Target, a DUF6794 domain-containing protein from Bacteroidota: MRFVYLQILILTTGTAFSQTTCDKYSIDYVPKNLTDAINYLDCRWTEKDKEEFKIIDENDAVAELHMGTGQGIRNNWGLWEGKKSLYRYFRTKGISHPDDMSSIILTSFHRHLNNKPIDLDGQINYYKNYWKKAREKYYQENRILTEKKKKEYDSYHKGDTVKIEFKLHTKQAYPQIYPVQGHPDLNEKPDCYVIGIVTGKHVRKGTNYTLKIRPIDICGYQKIYWSSIHEKHGDFQVGQEYNFFGLTGFKISKQ

Starting minibinder: MDFYILLMSDEVEEEIMEEGRKARAILKENDNEEKIFDLVEAVMDKYADDYSDEEIFDVMDEVDD

Co-folded model of the target and the binder:
């Protein structure tokens, strides 16, 4: 016998428990929060799949599904794009990586199937500590660059003229520019220089050195599209003021 | 690796940062998850046409120096 439907259909008083409890969980439904995601999986998975998943050790069970069900969760529930309640729920909890979001969902579902506490605070703390250690390692390994960028940031003042190094790509449907990366493995020879005026500066998140820059020359373009390898993009035009977040990702110099 | 170019006025940036401060104050006072989430959703919806969720969250998460 399939799972006994334990709910009363709210639109009817019948015994179709699964229809009442699980009716909203169509294949296209996007859960709104963690509890909703757990309920979605509980409704959609077969009893065989749930049994097979729940008997595997928690860490192994979640890791095994990372590139299968986990990828489906990330792609189908809008965890890359945002704009949906589930993404915003996790971001509000301090979890910003889609991989961590899908891992929390699957870990929580595994605990649910095994009648264990979800312990969301413990899971969040685990990922916060993981990324804290990763940031510390990155800064320790890149200390010279970070200290150089701090000195560079401190040397900029409102009114300064700066040059920013870009690579121009014209093969696309329209011309676009990409920042020349400061990372050694991604060095590209620049062929487009943006000249701009520093109009302000501030530090975000303690070490994200930010300049406000108004371009006055974009290698001869009045307006051009910019992109990066991190899928950030937008229009970029002479005379408009922009925030250049994260000076370590740009090659900027005084003129 | 948090770098990008963003067209955002000082006024909009400060408004989003202020909402972030409000959310953190609620968390510290009594951890009212529903109230925090409602505040966050309102900010996201207000600026959704102009910015990605990631861009808005990055500004909202900014902590004063």
């Amino acid at each position: 016998m399939r799972f006994v439907y334990l709910q009363i259909l709210i639109l009817t008083t019948g015994t179709a428990f699964s229809q009442t409890t699980c009716d909203k969980y169509s294949i296209d439904y996007v859960p709104k929060n963690l509890t909703d995601a757990i309920n979605y999986l509980d409704c959609r998975w077969t009893e065989k799949d749930k049994e097979e998943f729940k008997i595997i050790d928690e860490n192994d069970a979640v890791a095994e599904l990372h590139m299968g069900t986990g990828q489906g969760i990330r792609n189908n529930w809008g965890l890359w794009e945002g704009k949906k309640s589930l993404y915003r729920y996790f971001r509000t909890k301090g979890i910003s990586h889609p991989d961590d979001m899908s891992s929390i969902i699957l870990t929580s579902f595994h605990r649910h199937l095994n009648n264990k506490p979800i312990d969301l605070d413990g899971q969040i703390n685990y990922y916060k500590n993981y990324w804290k250690k990763a940031r510390e390692k990155y800064y320790q390994e890149n200390r010279i660059l970070t200290e150089k960028k701090k000195k560079e940031y401190d040397s900029y003042h409102k009114g300064d003229t700066v040059k920013i190094e870009f690579k121009l790509h014209t093969k696309q449907a329209y011309p676009q520019i990409y920042p020349v990366q400061g990372h050694p493995d991604l060095n590209e020879k620049p062929d487009c220089y943006v000249i701009g005026i520093v109009t302000g500066k501030h530090v975000r998140k303690g070490t994200n050195y930010t300049l406000k820059i108004r371009p006055i020359d974009i290698c001869g373009y009045q307006k051009i599209y910019w992109s990066s390898i991190h899928e950030k993009h937008g229009d970029f035009q002479v005379g408009q003021e922009y925030n250049f977040f994260g000076l370590t990702g740009f090659k900027i110099s005084k003129q | 690796m948090d770098f990008y170019i963003l067209l955002m006025s000082d006024e909009v940036e400060e408004e989003i940062m202020e909402e972030g401060r409000k959310a953190r104050a609620i968390l510290k006072e009594n951890d009212n998850e529903e109230k925090i989430f409602d505040l966050v959703e309102a900010v996201m919806d207000k600026y959704a046409d102009d910015y990605s969720d990631e861009e808005i969250f990055d500004v909202m998460d900014e902590v004063d120096d």

Binding was never measured here, and every structure and outcome below is a computed prediction.

## Step 1: positions 3 and 53

Each step is compared with the reference, the best design so far, which begins as the starting binder. The first swaps are F to Y at position 3 and D to Q at position 53. Binder F3 sits in a loop with no steady target contact. D53, in helix 3, packs against target K83, Y87 and R88, hydrogen-bonds to the K83 backbone and forms a salt bridge with R88.

The pair is predicted to make the binder bind worse, and the reference stays. No reliable pose emerges. Neutral glutamine cannot form the salt bridge, which is a plausible cause, but neither swap is tested alone.

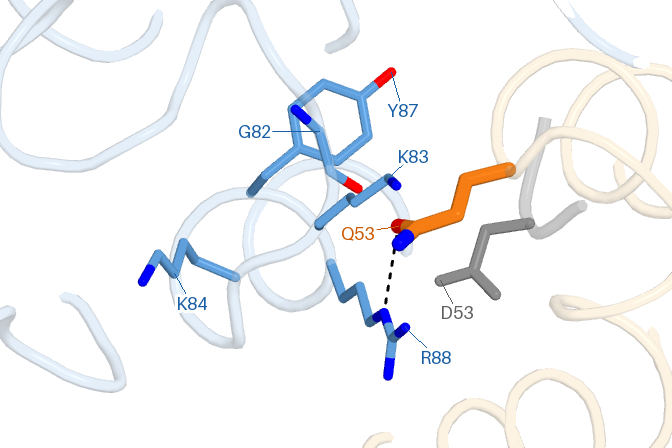
D to Q at position 53 near target K83, Y87 and R88, with the old side chain gray, the new one orange and target residues blue. Throughout, dashed lines are the polar contacts of just the one model drawn; the text counts only contacts that most of the models share.

## Step 2: position 7

The swap is L to I at position 7, in the binder's strand, where leucine packs against target Y242.

Predicted binding goes up, and this design becomes the reference. I7 keeps Y242 and also reaches target F166, W226, F236, F244 and F250, although binder E62 loses its salt bridge with target R204. Isoleucine branches close to the backbone and favors strands, so it probably presents a better shape to this aromatic cluster.

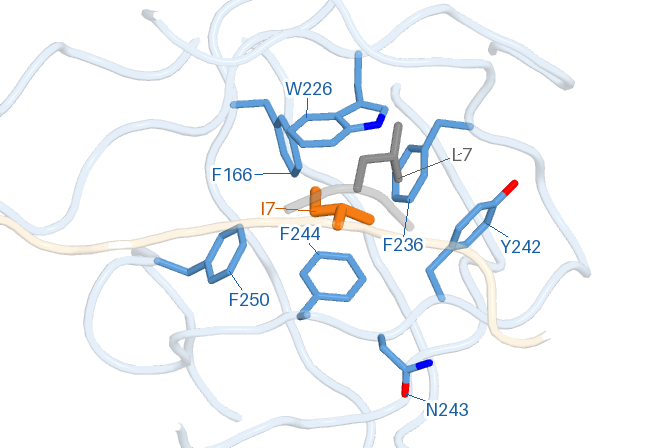
L to I at position 7, with target F166, W226, F236, Y242, F244 and F250.

## Step 3: positions 6 and 59

The swaps are L to Y at position 6 and V to D at position 59. Binder L6, in the strand, pairs its backbone with target F245 and packs against it. V59, in helix 3, also packs on F245 and makes a backbone hydrogen bond to target R204.

Against the reference, the pair likely loses on binding by a wide margin and is dropped. The model cannot place the binder with confidence. Both swaps disturb the aliphatic cover over F245, one with bulk and one with charge, and either could be responsible.

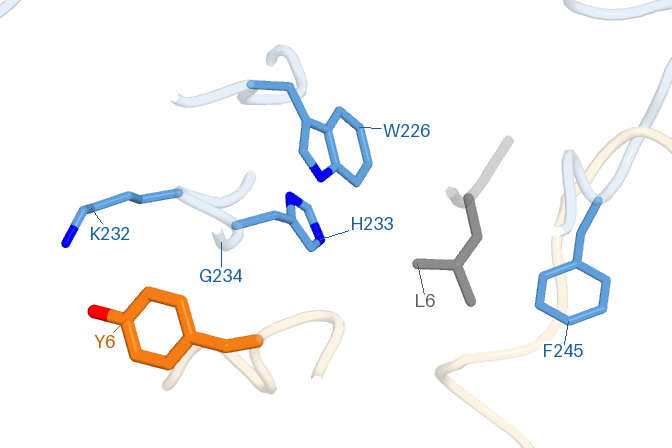
L to Y at position 6, laid onto the reference pose, with target W226, H233 and F245.

## Step 4: position 52

The swap is S to T at position 52, a binder loop residue with no lasting target contact.

The binder is predicted to bind about the same, so serine stays. T52 finds no steady partner either, and its extra methyl group seems to have little to act on.

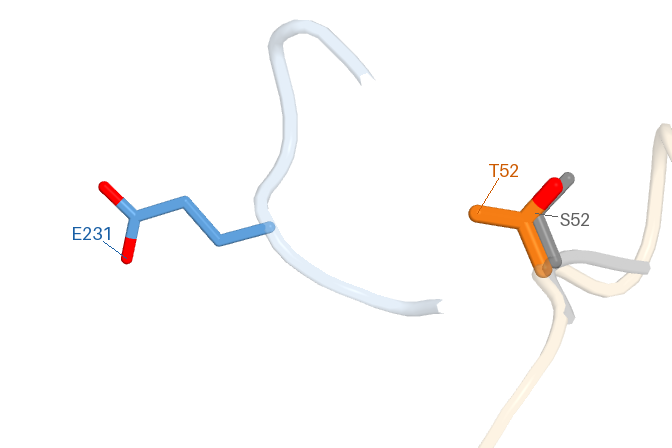
S to T at position 52, with target E231.

## Step 5: positions 50 and 65

Here the swaps are D to Q at position 50 and D to Q at position 65. Binder D50, in helix 2, only grazes target K232, H233 and G234. D65, the last residue, has no regular contact.

Computed binding rises, and both swaps enter the reference. Q50 packs on target G234, while Q65 brushes K132 and R135. New backbone hydrogen bonds link binder M1 to target Y139, binder I7 to target W226, and binder D49 to target H233. Removing charge from a very acidic binder may help it settle, but the contribution of each swap is unknown.

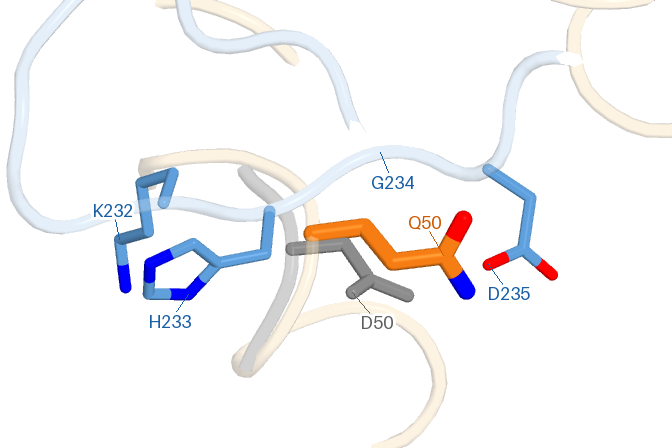
D to Q at position 50, with target K232, H233, G234 and D235.

## Step 6: positions 1 and 59

The swaps are M to Y at position 1 and V to Y at position 59. Binder M1 lies against target Y138 and Y139, with a backbone hydrogen bond to the latter. V59 still contacts target F245 and R204.

This pair probably binds far less well than the reference and is discarded. No dependable pose is found. Position 59 may need a small nonpolar side chain, which would fit the results with both aspartate and tyrosine, though each comes with a second swap.

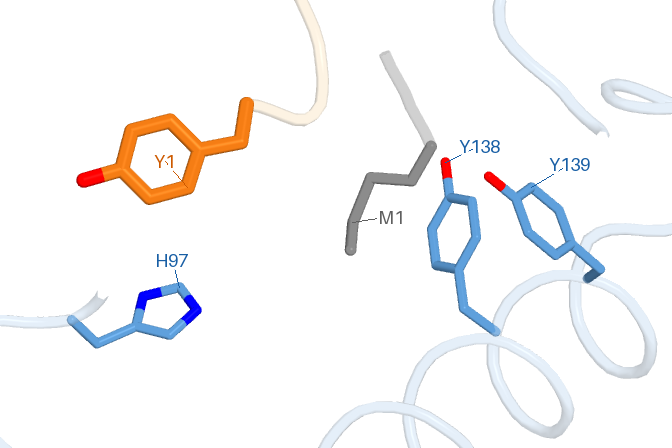
M to Y at position 1, laid onto the reference pose, with target H97, Y138 and Y139.

## Step 7: positions 51 and 53

The swaps are Y to M at position 51 and D to Q at position 53. Binder Y51, in a loop, lightly touches target W226 and K232. D53 packs on target G82 and Y87, bonds to the K83 backbone and pairs with R88.

The swaps are expected to make binding much worse, and neither is kept. Again the binder has no trustworthy placement. Sharing Q53 with step 1 strengthens the suspicion that the charge facing R88 matters, without clearing the accompanying swaps.

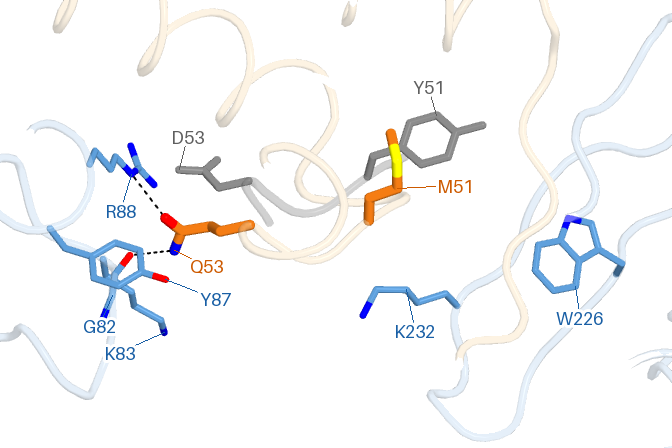
Y to M at position 51 and D to Q at position 53, with target K83, Y87, R88, W226 and K232.

## Step 8: position 57

The swap is F to M at position 57, in helix 3, where the ring rests on target Y87, R88 and R91.

Modelled binding goes down, so phenylalanine stays. M57 retains only R91. The backbone bonds of binder M1 and I7 also disappear, as does a salt bridge from binder D31 to target K93. A flat ring probably covers the tyrosine and arginines in a way that a narrow, flexible chain cannot.

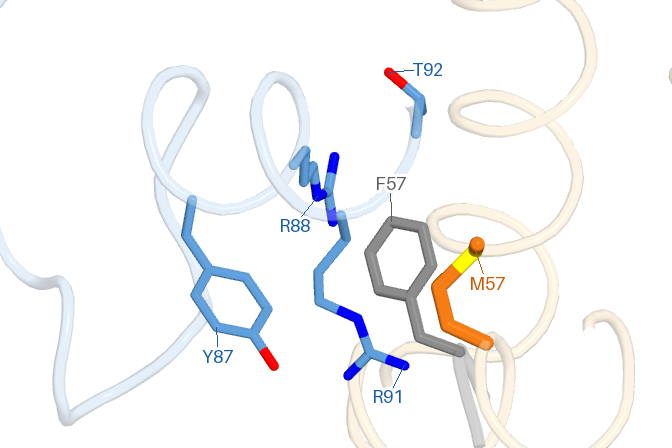
F to M at position 57, with target Y87, R88, R91 and T92.

## Step 9: positions 5 and 37

The swaps are I to P at position 5 and F to M at position 37. Binder I5, in the loop before the strand, packs on target P179, G246, G249 and F250. F37, in helix 2, touches only target S85 in the reference.

The pair likely wins on binding by a large margin and becomes the new reference. P5 keeps the same partners except G246, and M37 lies along target S85, R88 and Y89. Binder F3 now packs on target K205, T207 and N208, while binder M1 loses its bond to target Y139. Proline may stiffen the loop in a useful shape, and methionine may adapt better to the target helix, but the two effects cannot be separated.

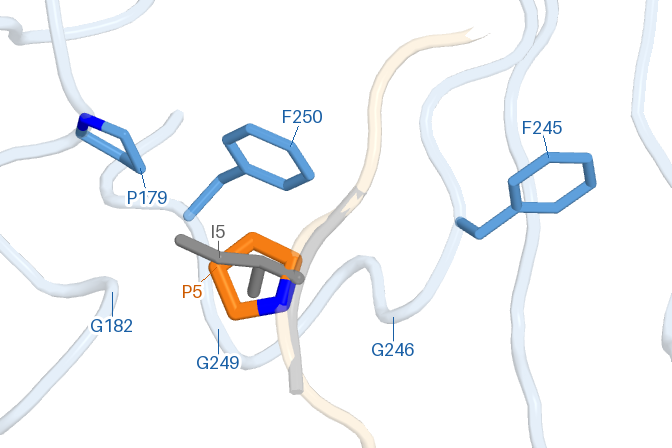
I to P at position 5, with target P179, G246, G249 and F250.

## Step 10: position 8

The swap is M to H at position 8. This strand residue packs on target F245 and hydrogen-bonds through its backbone to target N243.

Histidine is predicted to make binding far worse and is not kept. H8 preserves the backbone pairing but packs on N243 instead of F245. Binder F3 loses target K205 and T207, and new contacts in helix 2 evidently do not compensate. The site seems to prefer a long nonpolar side chain to a polar one.

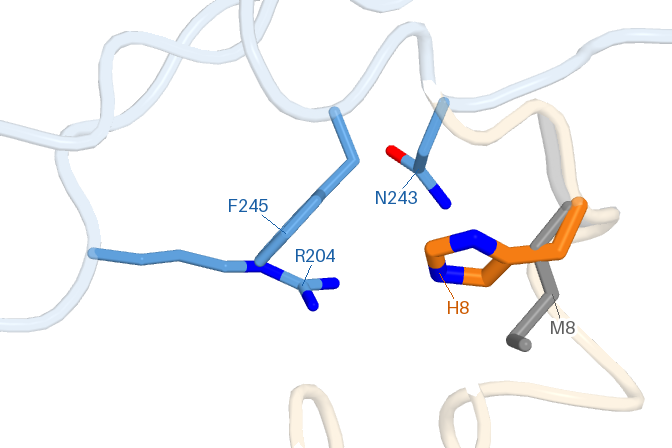
M to H at position 8, with target R204, N243 and F245.

## Step 11: positions 7 and 8

The swaps are I to V at position 7 and M to N at position 8. Binder I7 sits in the target's aromatic cluster and bonds through its backbone to W226. M8 contacts target N243 and F245.

Predicted binding falls sharply, and the reference stands. The shorter V7 loses target F166 and the W226 bond. N8 hydrogen-bonds to N243 and still touches F245, so contact with that ring is not enough by itself. Binder F3 again loses target K205 and T207, and binder D2 loses a salt bridge with target K149. Polarity at position 8 could explain this step and the previous one, though valine may contribute here.

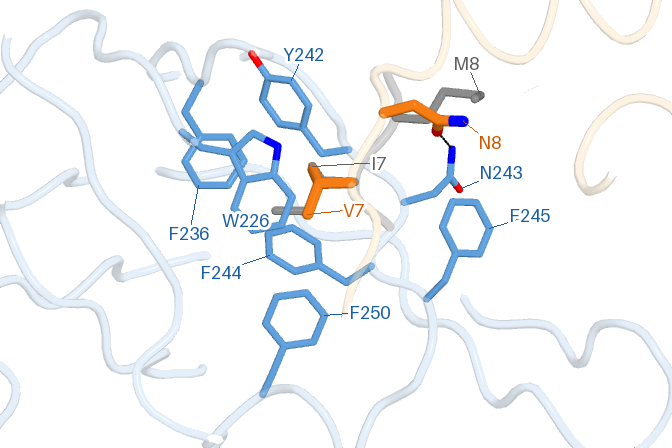
I to V at position 7 and M to N at position 8, with target W226, Y242, N243, F245 and F250.

## Step 12: positions 52 and 57

The swaps are S to T at position 52 and F to M at position 57. Binder S52 now packs on target H230, and F57 still covers target Y87, R88 and R91.

The combination likely loses to the reference on binding and is set aside. T52 adds target K232, but M57 again holds only R91, and binder E41 loses its salt bridge with target R88. Steps 4 and 8 test these swaps singly on earlier references and point to the missing ring as the cause.

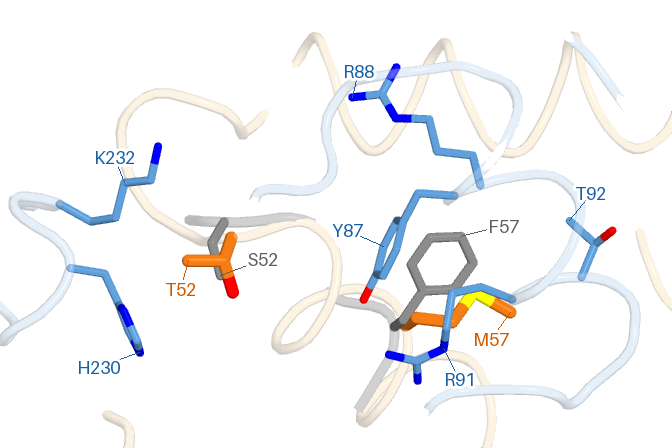
S to T at position 52 and F to M at position 57, with target Y87, R88, R91, H230 and K232.

## Step 13: position 54

The swap is E to S at position 54, in helix 3, where glutamate skims target Y87, R91 and H230.

The binder is expected to bind much as before, and the reference is unchanged. S54 skims the same residues. Hydrogen bonds from binder M8, D53 and D58 drop out with little apparent cost. The charge at this peripheral position seems dispensable.

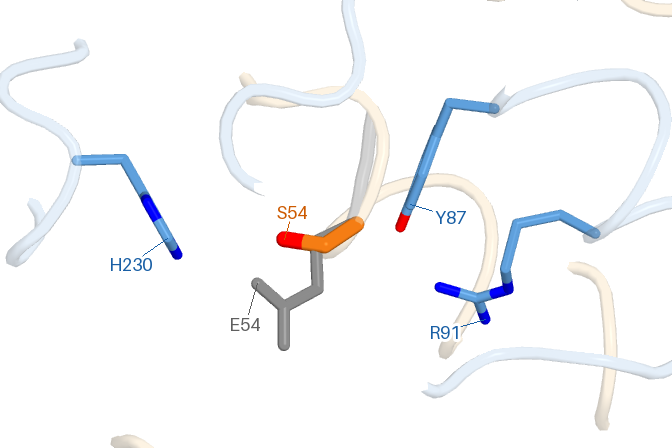
E to S at position 54, with target Y87, R91 and H230.

## Step 14: position 10

The swap is D to E at position 10, in helix 1. Binder D10 packs and forms a salt bridge with target K212, hydrogen-bonds to target N243, and sits near the like charge of target E241.

Computed binding stays about level, so aspartate remains. E10 gives up the packing and the N243 bond but keeps both the salt bridge and the acidic neighbor. The similar electrostatics may explain the tie.

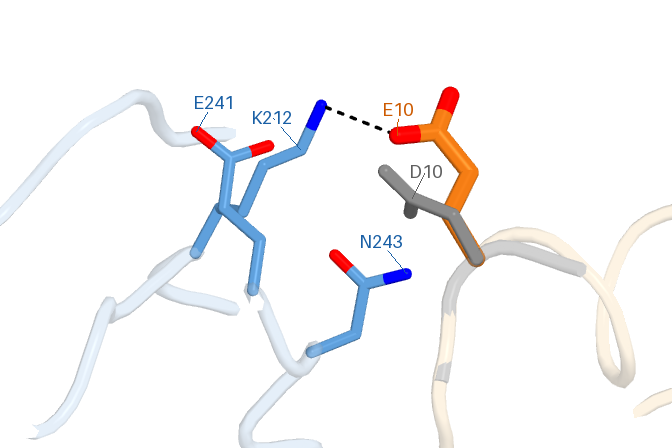
D to E at position 10, with target K212, E241 and N243.

## Step 15: positions 40 and 54

The swaps are V to Y at position 40 and E to D at position 54. Binder V40, in helix 2, packs on target T92, while E54 has only glancing contacts.

Against the reference, the pair likely loses heavily on binding and is dropped. Y40 still touches T92, and D54 gains a hydrogen bond to target Y87 and a salt bridge with target R91. However, binder E41 loses its salt bridge with target R88, and binder D53 leaves target Y87. The bulky tyrosine may displace the helices, or the new D54 bonds may pull them out of position. An added salt bridge does not guarantee a better design.

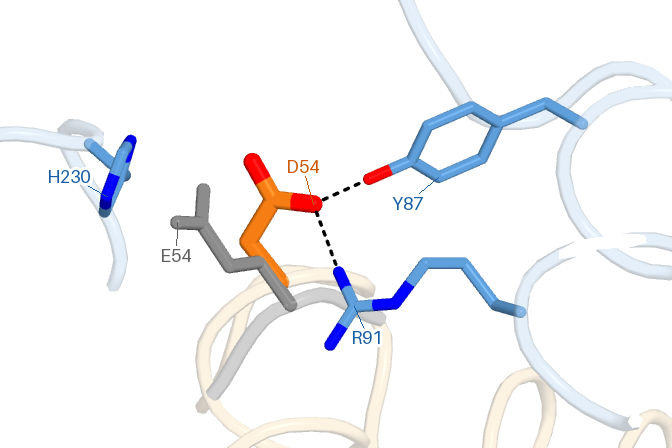
E to D at position 54, with target Y87, R91 and H230.

## What the target favors

The best design is the reference from step 9, which carries P5, I7, M37, Q50 and Q65. It has a confidently modelled interface and is predicted to bind far better than the start.

Final binder: MDFYPLIMSDEVEEEIMEEGRKARAILKENDNEEKIMDLVEAVMDKYADQYSDEEIFDVMDEVDQ

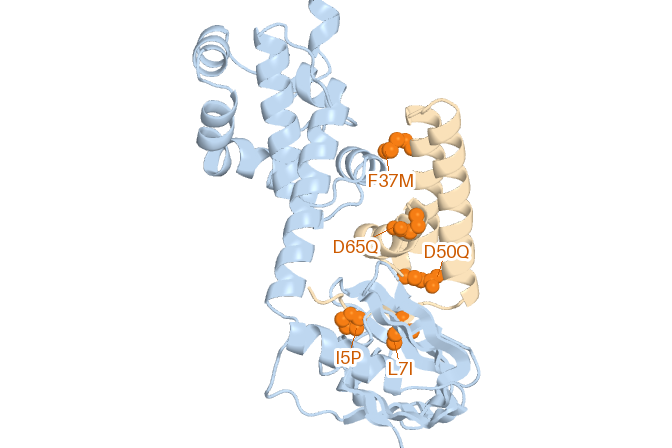
The final complex, with the target pale blue, the binder pale orange and the side chains that differ from the start as orange spheres.

The predictions favor a nonpolar binder strand that pairs with the target backbone at N243 and F245. Position 7 does best with isoleucine in the aromatic cluster, and position 8 with methionine rather than a polar residue. Binder L6 and V59 are best kept aliphatic against target F245, although that evidence comes from paired swaps.

Along the target helix bearing Y87, R88 and R91, the predictions favor an aromatic ring at binder position 57, surrounded by acids. Binder E41, D45 and D53 pair with target R88, and binder D58 and D61 with target R91 and K205. Proline at position 5 with methionine at 37 is favored as a pair, as are the glutamines at 50 and 65.

Binder positions 10, 52 and 54 tolerate the single swaps tried. The changes to avoid, on these predictions, are a polar residue at 8 and loss of the ring at 57. With less certainty, they also include neutralizing D53, putting charge or bulk at 59, and enlarging V40.